User: The target is UPF0305 protein Mpal_0722 from Methanomicrobiales, possibly just one domain of it: MNGSDLLLRIQSDLEEISGYTSRIAVEIPLRSEEPSTIISRLAVYNYQTYLEIRSLSGIAPDFEIDEKRLGQMYSVLAHYLDRYAPGNEDLHCYVTAISIYLTFIAHKPLHPPGSFSEEIQIVRRGSLYYCSGRRKFIRDNPSLCRFCVCQPA

The starting binder is a nanobody, numbered sequentially along its chain: QVQLQESGGGLVQAGGSLRLSCAASGRAFEIRGMGWFRQAPGKEREFVAAIRWIGGSTKYVDSVKGRFTISRDNSKNTVYLEMNSLKPEDTAVYYCGAILSFKANIGREEEYNYWGQGTQVTVSS

Co-folded model of the target and the binder:
């Protein structure tokens, strides 16, 4: 499959949770003015990414998607979200769609660039991103760091 | 684009147990849910159990609640049906199905996009 096929799938998945994303659309603008917590910063970043996805016409750069790596990321995301956010299926769909988009289409980090947390600082140098937390958090079980575009810092 | 292969059927005495497996291949990452249906001779196919691929919520027909357990293994793209306290009325061909839509009603046969070939379960009295 190519990038446009994957983007259309991501957009279709997000359309199916429109009730959930409508509630987020009310909630997130209030947080974006004063994102004081790690959870709030991630929620703002994810919502900004969601808006980016919605603005696209269903056409992405014409490159081939590594379907084996895509399948592996879906599997690890399912395991990760079952452990850290059990029982919230709309959230699982939302985070999964956004994470797949960031990795395979946008080539952007899974966490917001800048000072995300005390342990996670993400610096952009040219077209590359560097994450201070990668060496530590890639060892977690499960971990999404193996899929994140960030290099070790 | 998705292929489903059931296994684990067979002959068992009433009160016995069986474990069915359904392995997905091809573009298995497109799957959003999987379910089991069964068809006794001369009857319509009926819903048994289903599980969502993301979030893992489950649904069962009332007649199997407490006896059957559906589960999934993400690393193998496989869904399982653990069948305990089997009764002669559980005798049927069991079909595995897969859904591509996240919000589809996983208990409705019409929502399923792919089907396996079926595996026979026979429960003797």
């Amino acid at each position: 499959m190519n990038g446009s096929d994957l983007l259309l799938r991501i957009q279709s998945d997000l359309e199916e949770i429109s009730g959930y994303t409508s509630r987020i659309a009310v909630e997130i603008p209030l947080r974006s003015e004063e994102p004081s917590t790690i959870i709030s910063r991630l929620a703002v970043y994810n919502y900004q990414t969601y808006l980016e996805i919605r603005s696209l016409s269903g056409i992405a750069p014409d490159f081939e998607i590594d379907e084996k790596r895509l399948g592996q990321m879906y599997s690890v995301l399912a395991h990760y979200l079952d452990r850290y956010a059990p029982g919230n299926e709309d959230l699982h769909c939302y985070v999964t769609a956004i994470s797949i988009y960031l990795t395979f289409i946008a080539h952007k980090p899974l966490h917001p660039p800048g000072s995300f947390s005390e342990e996670i600082q993400i610096v952009r140098r040219g077209s590359l991103y560097y994450c201070s937390g990668r060496r530590k958090f890639i060892r977690d079980n499960p971990s999404l760091c193996r899929f994140c575009v960030c290099q070790p810092a | 684009q998705v292929q489903l292969q059931e296994s684990g059927g067979g002959l068992v005495q009433a009160g016995g147990s069986l474990r069915l497996s359904c392995a997905a291949s091809g573009r298995a990452f497109e799957i959003r849910g999987m379910g089991w249906f069964r068809q006794a001779p001369g009857k319509e196919r009926e819903f048994v159990a289903a599980i969502r691929w993301i979030g893992g919520s489950t649904k069962y027909v009332d007649s199997v609640k407490g006896r059957f357990t559906i589960s999934r293994d993400n690393s193998k793209n496989t869904v399982y049906l653990e069948m305990n306290s089997l009764k002669p009325e559980d005798t049927a061909v069991y079909y595995c199905g897969a859904i591509l839509s996240f919000k589809a009603n996983i208990g409705r046969e019409e929502e399923y996009n792919y089907w396996g070939q079926g595996t026979q379960v026979t429960v003797s009295s």

What is the site like?

Reply: It is largely helical. The nanobody's CDR1 faces target Met1, Arg9, Glu67, Leu70, Gly71 and Tyr74, while CDR2 and CDR3 meet an acidic area containing target Asp13, Glu16, Glu89 and Asp90, alongside His92 and Cys93. All structures and binding changes here are computed predictions, not measurements. Each mutant is built on and compared with the reference, the best design so far.

User: What does Phe102→Trp + Gly107→Ala do to the nanobody?

Reply: It is predicted to leave binding about unchanged. In CDR3, Phe102 packs against target Ile17, Glu89 and Cys93, with a backbone hydrogen bond to Glu16. Trp keeps that bond and Cys93, trading the other contacts for target Asp13, His92 and Thr96. Binder position 107 makes no lasting contact either way. The starting design remains the reference.

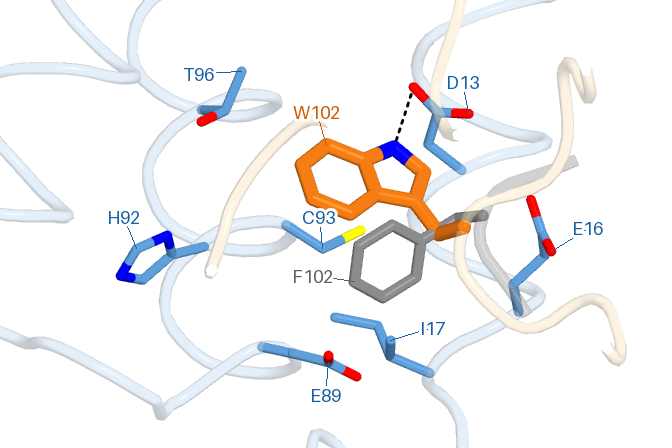
Phe102→Trp near target Asp13, Glu16, His92 and Cys93, with the old side chain gray, the new one orange and target residues blue. These views use one predicted model apiece and draw its polar contacts as dashes; the description keeps to bonds found in a majority of the models.

User: And Arg27→Ile + Ser57→Lys?

Reply: This mutant is predicted to bind far worse. In the reference, CDR1's Arg27 lies against target Met1 and forms a salt bridge with Glu67, while CDR2's Ser57 hydrogen-bonds to target Glu89. Isoleucine cannot supply that charge, but the mutant has no reliable pose from which to assign blame.

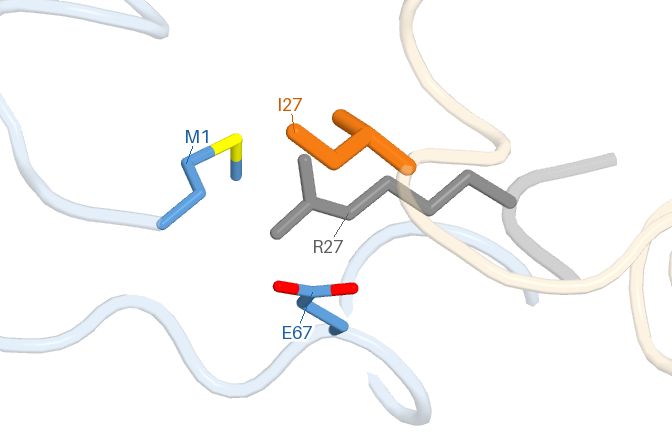
Arg27→Ile with target Met1 and Glu67.

User: How about Ser57→Ala + Phe102→Leu?

Reply: That is expected to reduce affinity. Alanine lacks the hydroxyl that bonds to target Glu89. Leu102 reaches target Asp13, Glu16 and Cys93 but gives up Ile17 and Glu89, and binder Phe29 loses target Glu67. Either mutation could be responsible.

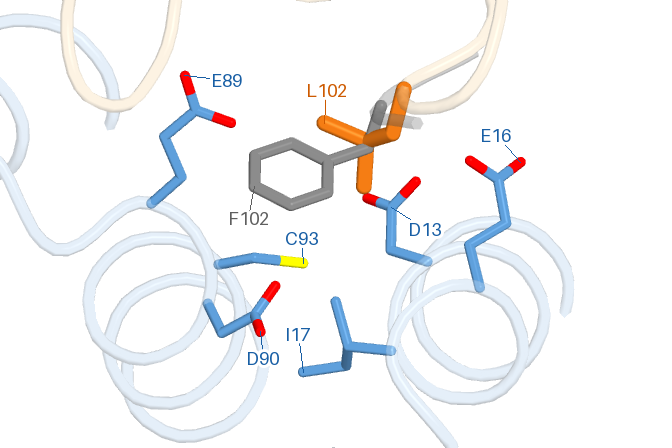
Phe102→Leu near target Asp13, Glu16 and Cys93.

User: What happens with Phe29→Leu + Phe102→Trp?

Reply: The pair is predicted to weaken binding. CDR1's Phe29 spreads across target Met1, Glu67, Leu70, Gly71 and Tyr74, whereas leucine covers only Glu67 and Leu70. Binder Arg27 also loses its salt bridge, and binder Glu30 its backbone bond to target Arg9. Trp102, against target His92 and Cys93, was tolerated earlier, so the smaller residue at 29 is the likelier cause.

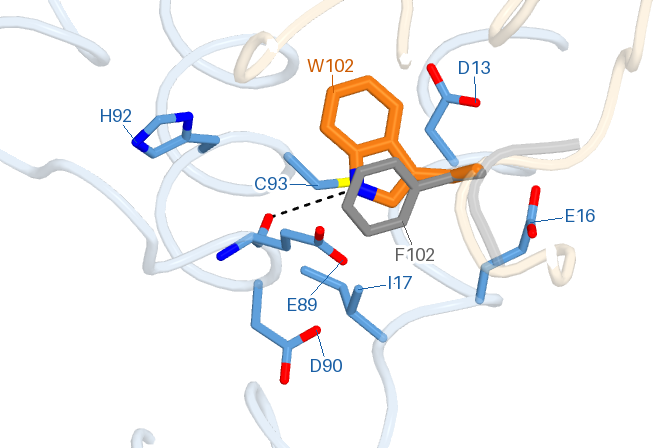
Phe102→Trp near target Glu16, His92 and Cys93.

User: And Phe29→Trp + Leu100→Val?

Reply: Affinity is expected to stay about level, so the reference stands. Trp29 still covers target Met1, Leu70 and Tyr74, and hydrogen-bonds to Glu67. CDR3's Val100 keeps leucine's backbone bond to target Arg9. The patch under position 29 seems to accommodate a larger ring.

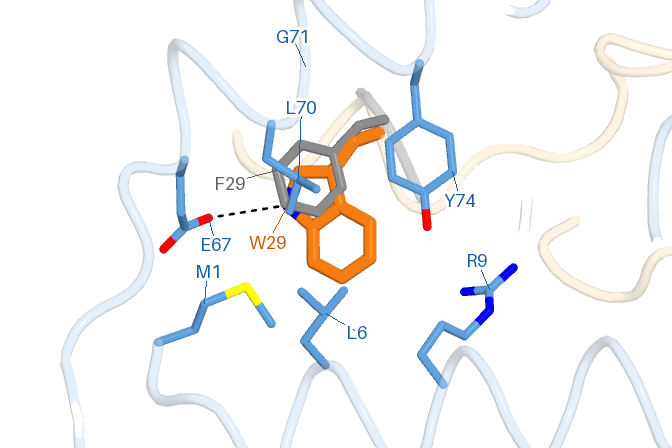
Phe29→Trp near target Met1, Glu67, Leu70 and Tyr74.

User: What about Gly55→Asp + Phe102→Tyr?

Reply: The mutant is predicted to bind worse. In CDR2, where glycine only grazes the target, Asp55 puts a negative charge beside target Glu89. Repulsion is plausible, and binder Ser57 and Arg72 lose their bonds to target Glu89 and Asp82, respectively. Tyr102 rests on target Asp13 and Cys93 and keeps the backbone bond to Glu16.

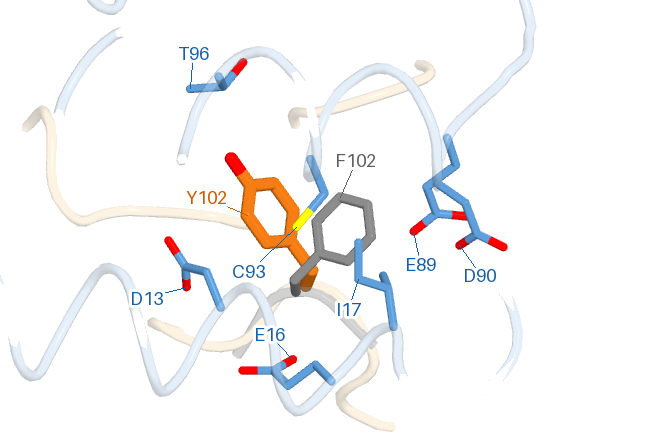
Phe102→Tyr near target Asp13, Glu16 and Cys93.

User: How does Arg32→Tyr + Leu100→Asp fare?

Reply: It is expected to reduce affinity sharply. CDR1's Arg32 normally forms a salt bridge with target Asp13, though it sits near the like-charged Arg9. Tyrosine removes that charge, and Asp100 adds an acid facing a generally acidic site. No dependable pose emerges, so the cause is uncertain.

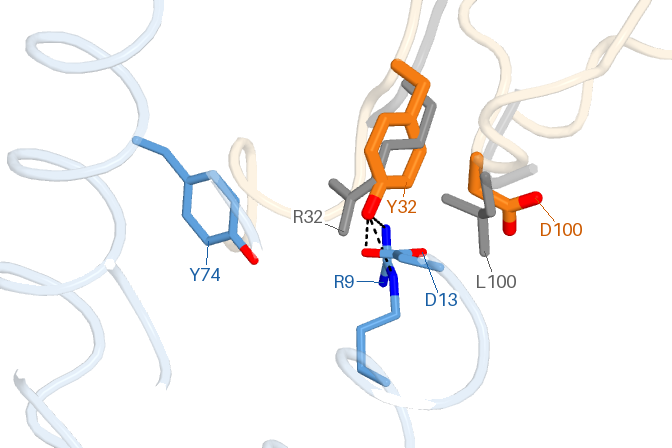
Arg32→Tyr + Leu100→Asp with target Arg9, Asp13 and Tyr74.

User: And Gly55→Leu + Leu100→Met?

Reply: This is predicted to weaken binding greatly. Leu55 presses against target Glu89 and His92, and Met100 retains the backbone bond to target Arg9. However, the nanobody shifts: its Arg27 swaps target Glu67 for Asp5, and its Phe29 leaves Glu67 and Leu70. Bulk at 55 may be displacing it, though Met100 could contribute.

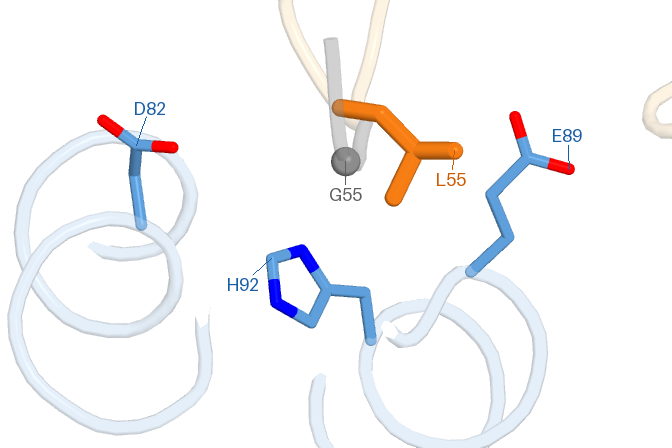
Gly55→Leu near target Asp82, Glu89 and His92.

User: What comes of Arg52→Asn + Ile54→Lys?

Reply: These CDR2 mutations are predicted to weaken binding. Asn52 loses arginine's salt bridge to target Glu89. Ile54 packs on target His92, but lysine instead bonds to the backbone of target Glu16. Binder Ser57, Arg72 and Ser101 lose polar contacts too. Moving the positive charge along the loop apparently fails to replace the original arrangement.

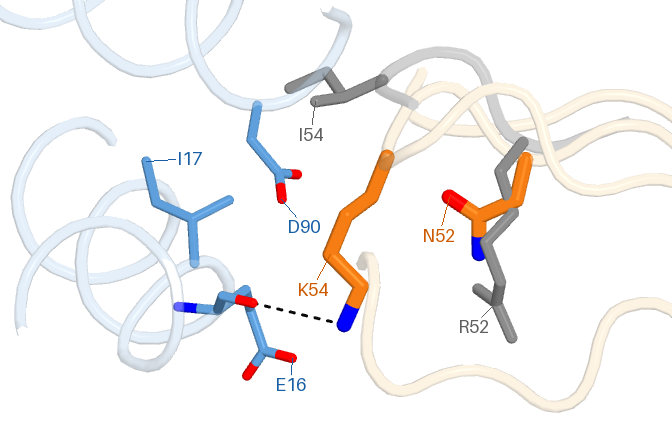
Ile54→Lys + Arg52→Asn with target Glu16, Ile17 and Asp90, the old binder overlaid on the new pose.

User: And Trp53→His + Phe102→Gly?

Reply: That mutant is predicted to bind worse. Binder position 53 hardly meets the target with either residue, while Gly102 loses the ring's packing and the backbone bond to target Glu16. The pose moves, with binder Ile54 sliding onto target Asp13 and Cys93, and binder Arg52 and Ser57 releasing Glu89. The missing ring probably helps position the nanobody.

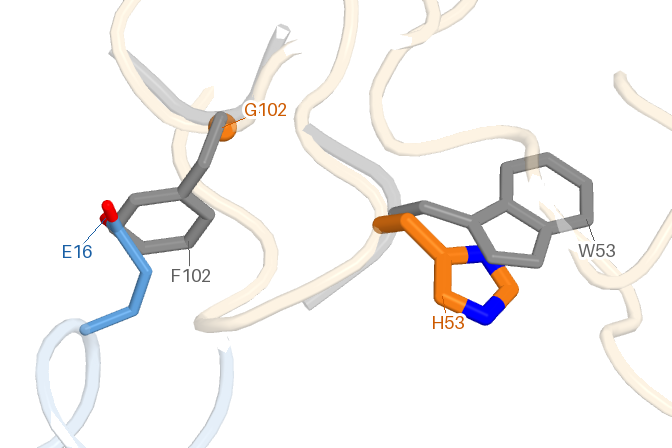
Phe102→Gly + Trp53→His with target Glu16, the old binder overlaid on the new pose.

User: What about Arg32→Lys + Phe102→Tyr?

Reply: The combination is expected to enhance affinity, and it becomes the reference. Lys32 makes no lasting contact, giving up the salt bridge to target Asp13 but also the close approach to Arg9. Tyr102 packs on target Asp13 and Cys93, still bonded to Glu16, and binder Ile54 gains target Glu89. Relieved repulsion may help, but neither mutation is isolated, and binder Phe29 and Glu30 actually lose contacts.

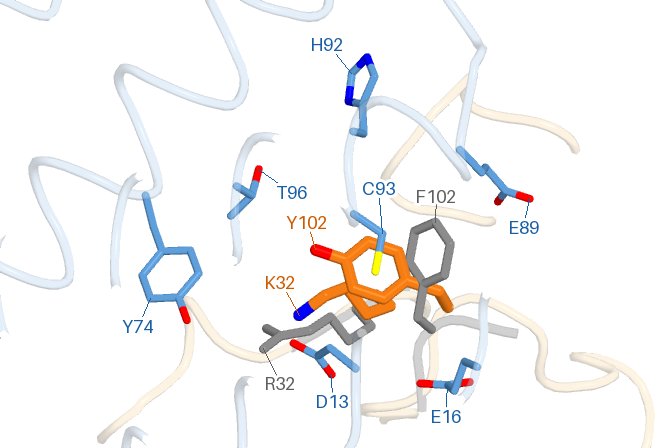
Phe102→Tyr + Arg32→Lys near target Asp13, Glu16 and Cys93.

User: How does Arg27→Ala + Gly55→Asn compare?

Reply: It is predicted to bind much worse, with no trustworthy placement on the target. Alanine cannot reproduce Arg27's contacts with target Met1 and Glu67, and Asn55 adds a side chain where glycine skims target Gly87. Either might matter.

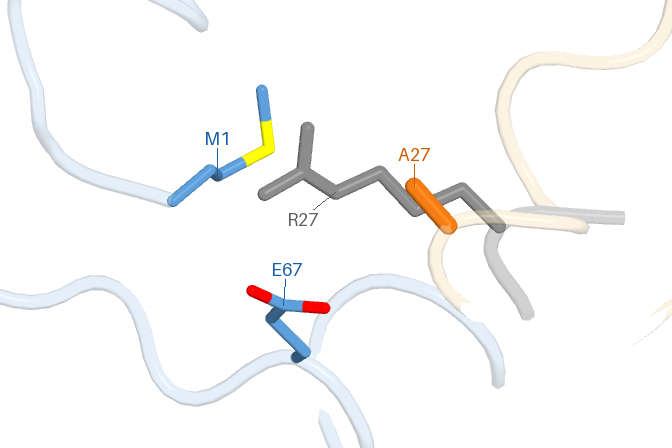
Arg27→Ala with target Met1 and Glu67.

User: And Arg27→Asn + Ile54→Lys?

Reply: This is expected to reduce affinity severely, and the pose is again uncertain. Asparagine is polar but cannot form Arg27's salt bridge. Lysine replaces a branched hydrophobic residue that nestles against target Gly87, Glu89 and His92, so both mutations may sacrifice something useful.

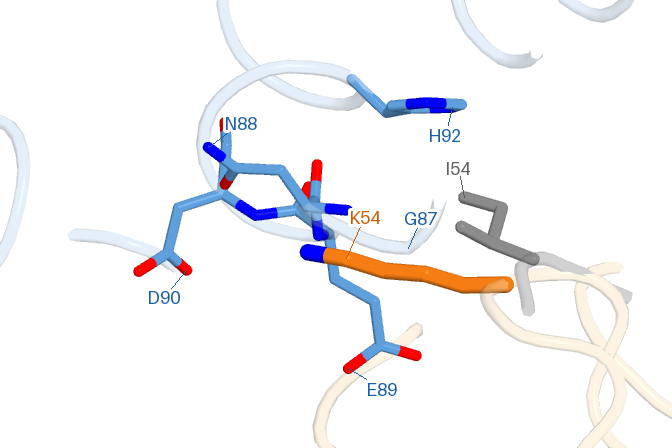
Ile54→Lys near target Gly87, Glu89 and His92, the mutant overlaid on the reference pose.

User: What does Phe29→Trp + Gly55→Ser do?

Reply: It is predicted to strengthen binding, and both mutations carry forward into a new reference. Trp29 covers target Leu70, Gly71 and Tyr74, as phenylalanine does. Small, uncharged Ser55 packs against target Glu89 and hydrogen-bonds to it, and binder Leu100 makes its backbone bond to target Arg9 again. The serine's bond or the broader ring could explain the gain.

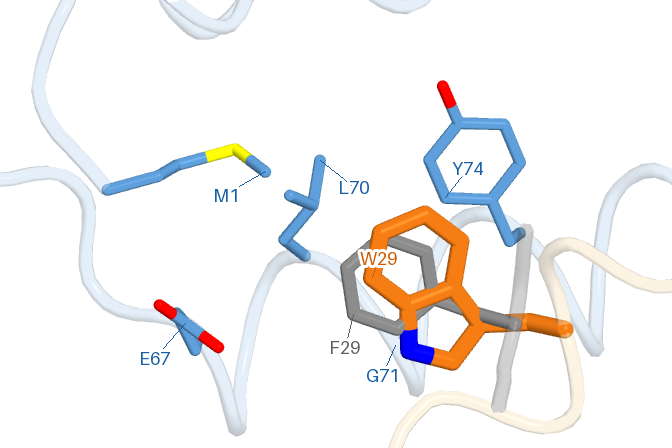
Phe29→Trp near target Leu70, Gly71 and Tyr74.

User: And Ser101→Thr + Tyr102→Ser?

Reply: This CDR3 pair is predicted to weaken binding substantially. Thr101 touches target Glu16 without serine's hydrogen bond. Ser102 bonds to Glu16 but abandons the ring's packing on target Asp13 and Cys93, and binder Lys103 loses its hold on Glu16. A new hydrogen bond seems a poor exchange for that packing, although Thr101 may share the blame.

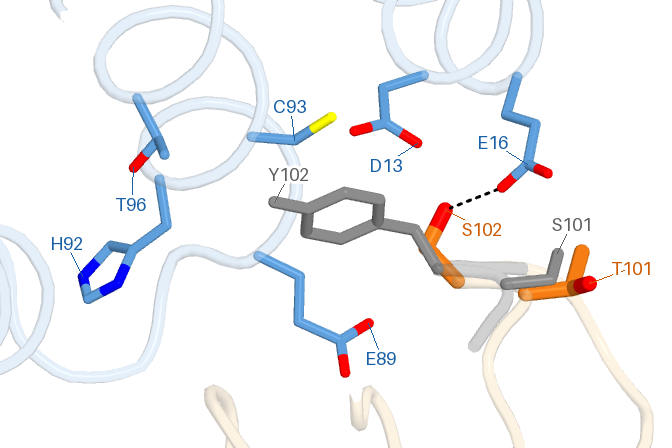
Tyr102→Ser + Ser101→Thr near target Asp13, Glu16 and Cys93.

User: How about Glu30→Trp + Ser55→Gly?

Reply: The mutant is predicted to bind better and becomes the reference. In CDR1, Glu30 merely brushes target Arg9, whereas Trp30 packs against target Met1, Arg9 and Tyr74 and hydrogen-bonds to Tyr74. Binder Leu100 also gains packing on Arg9. Restoring Gly55 gives up the bond to target Glu89, so the added aromatic surface is the likelier source of improvement.

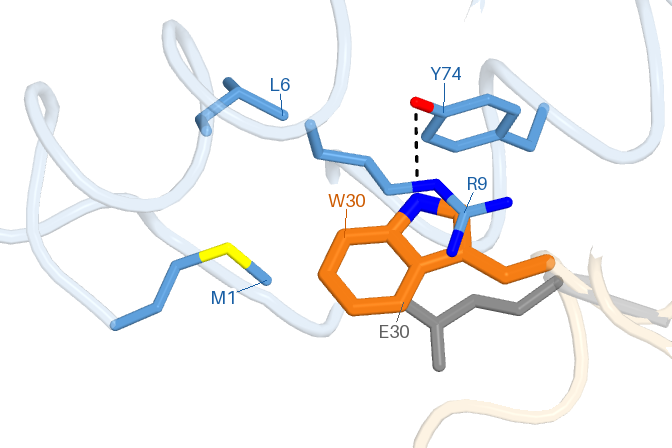
Glu30→Trp near target Met1, Arg9 and Tyr74.

User: And Arg27→Leu + Lys103→Arg?

Reply: That is predicted to bind far worse, so the reference is retained. Leu27 still touches target Met1 but loses the salt bridge to Glu67. In CDR3, Arg103 preserves lysine's salt bridge to target Asp90 and backbone bond to Glu16, and adds contact with Glu16. This points to the lost charge at 27, without proving it.

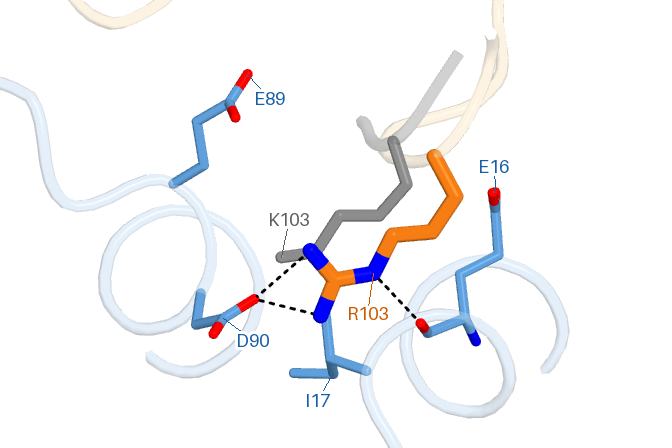
Lys103→Arg near target Glu16 and Asp90.

User: Which design is best overall?

Reply: The one carrying Phe29→Trp + Glu30→Trp + Arg32→Lys + Phe102→Tyr, which is predicted to bind far better than the start, with a confidently modelled interface: QVQLQESGGGLVQAGGSLRLSCAASGRAWWIKGMGWFRQAPGKEREFVAAIRWIGGSTKYVDSVKGRFTISRDNSKNTVYLEMNSLKPEDTAVYYCGAILSYKANIGREEEYNYWGQGTQVTVSS

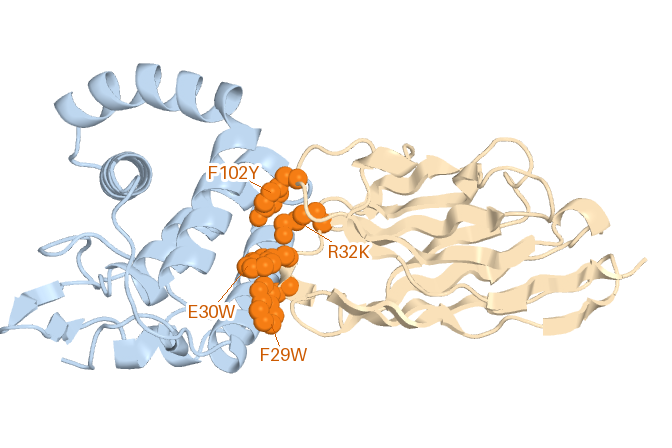
The final complex, with the target pale blue, the binder pale orange and side chains that differ from the start as orange spheres.

User: What does this target want from a binder?

Reply: In CDR1, the predictions favor large aromatics: Trp29 over target Leu70, Gly71 and Tyr74, and Trp30 against Met1, Arg9 and Tyr74. They also favor Arg27, paired with target Glu67. Every mutant replacing it is predicted to bind far worse, though each carries another mutation too.

In CDR2, they favor Arg52 opposite target Glu89, hydrophobic Ile54 against His92, and glycine or serine at 55. In CDR3, they favor Leu100 against target Arg9 and an aromatic at 102 over Asp13, His92 and Cys93, flanked by Ser101 bonding to Glu16 and a positive residue at 103 for Asp90.

Since the mutations come in pairs, these preferences are inferences. The predictions argue against neutralizing binder positions 27 or 52, shrinking the rings at 29 or 102, putting lysine at 54, placing acids at 55 or 100, and adding bulk at 55.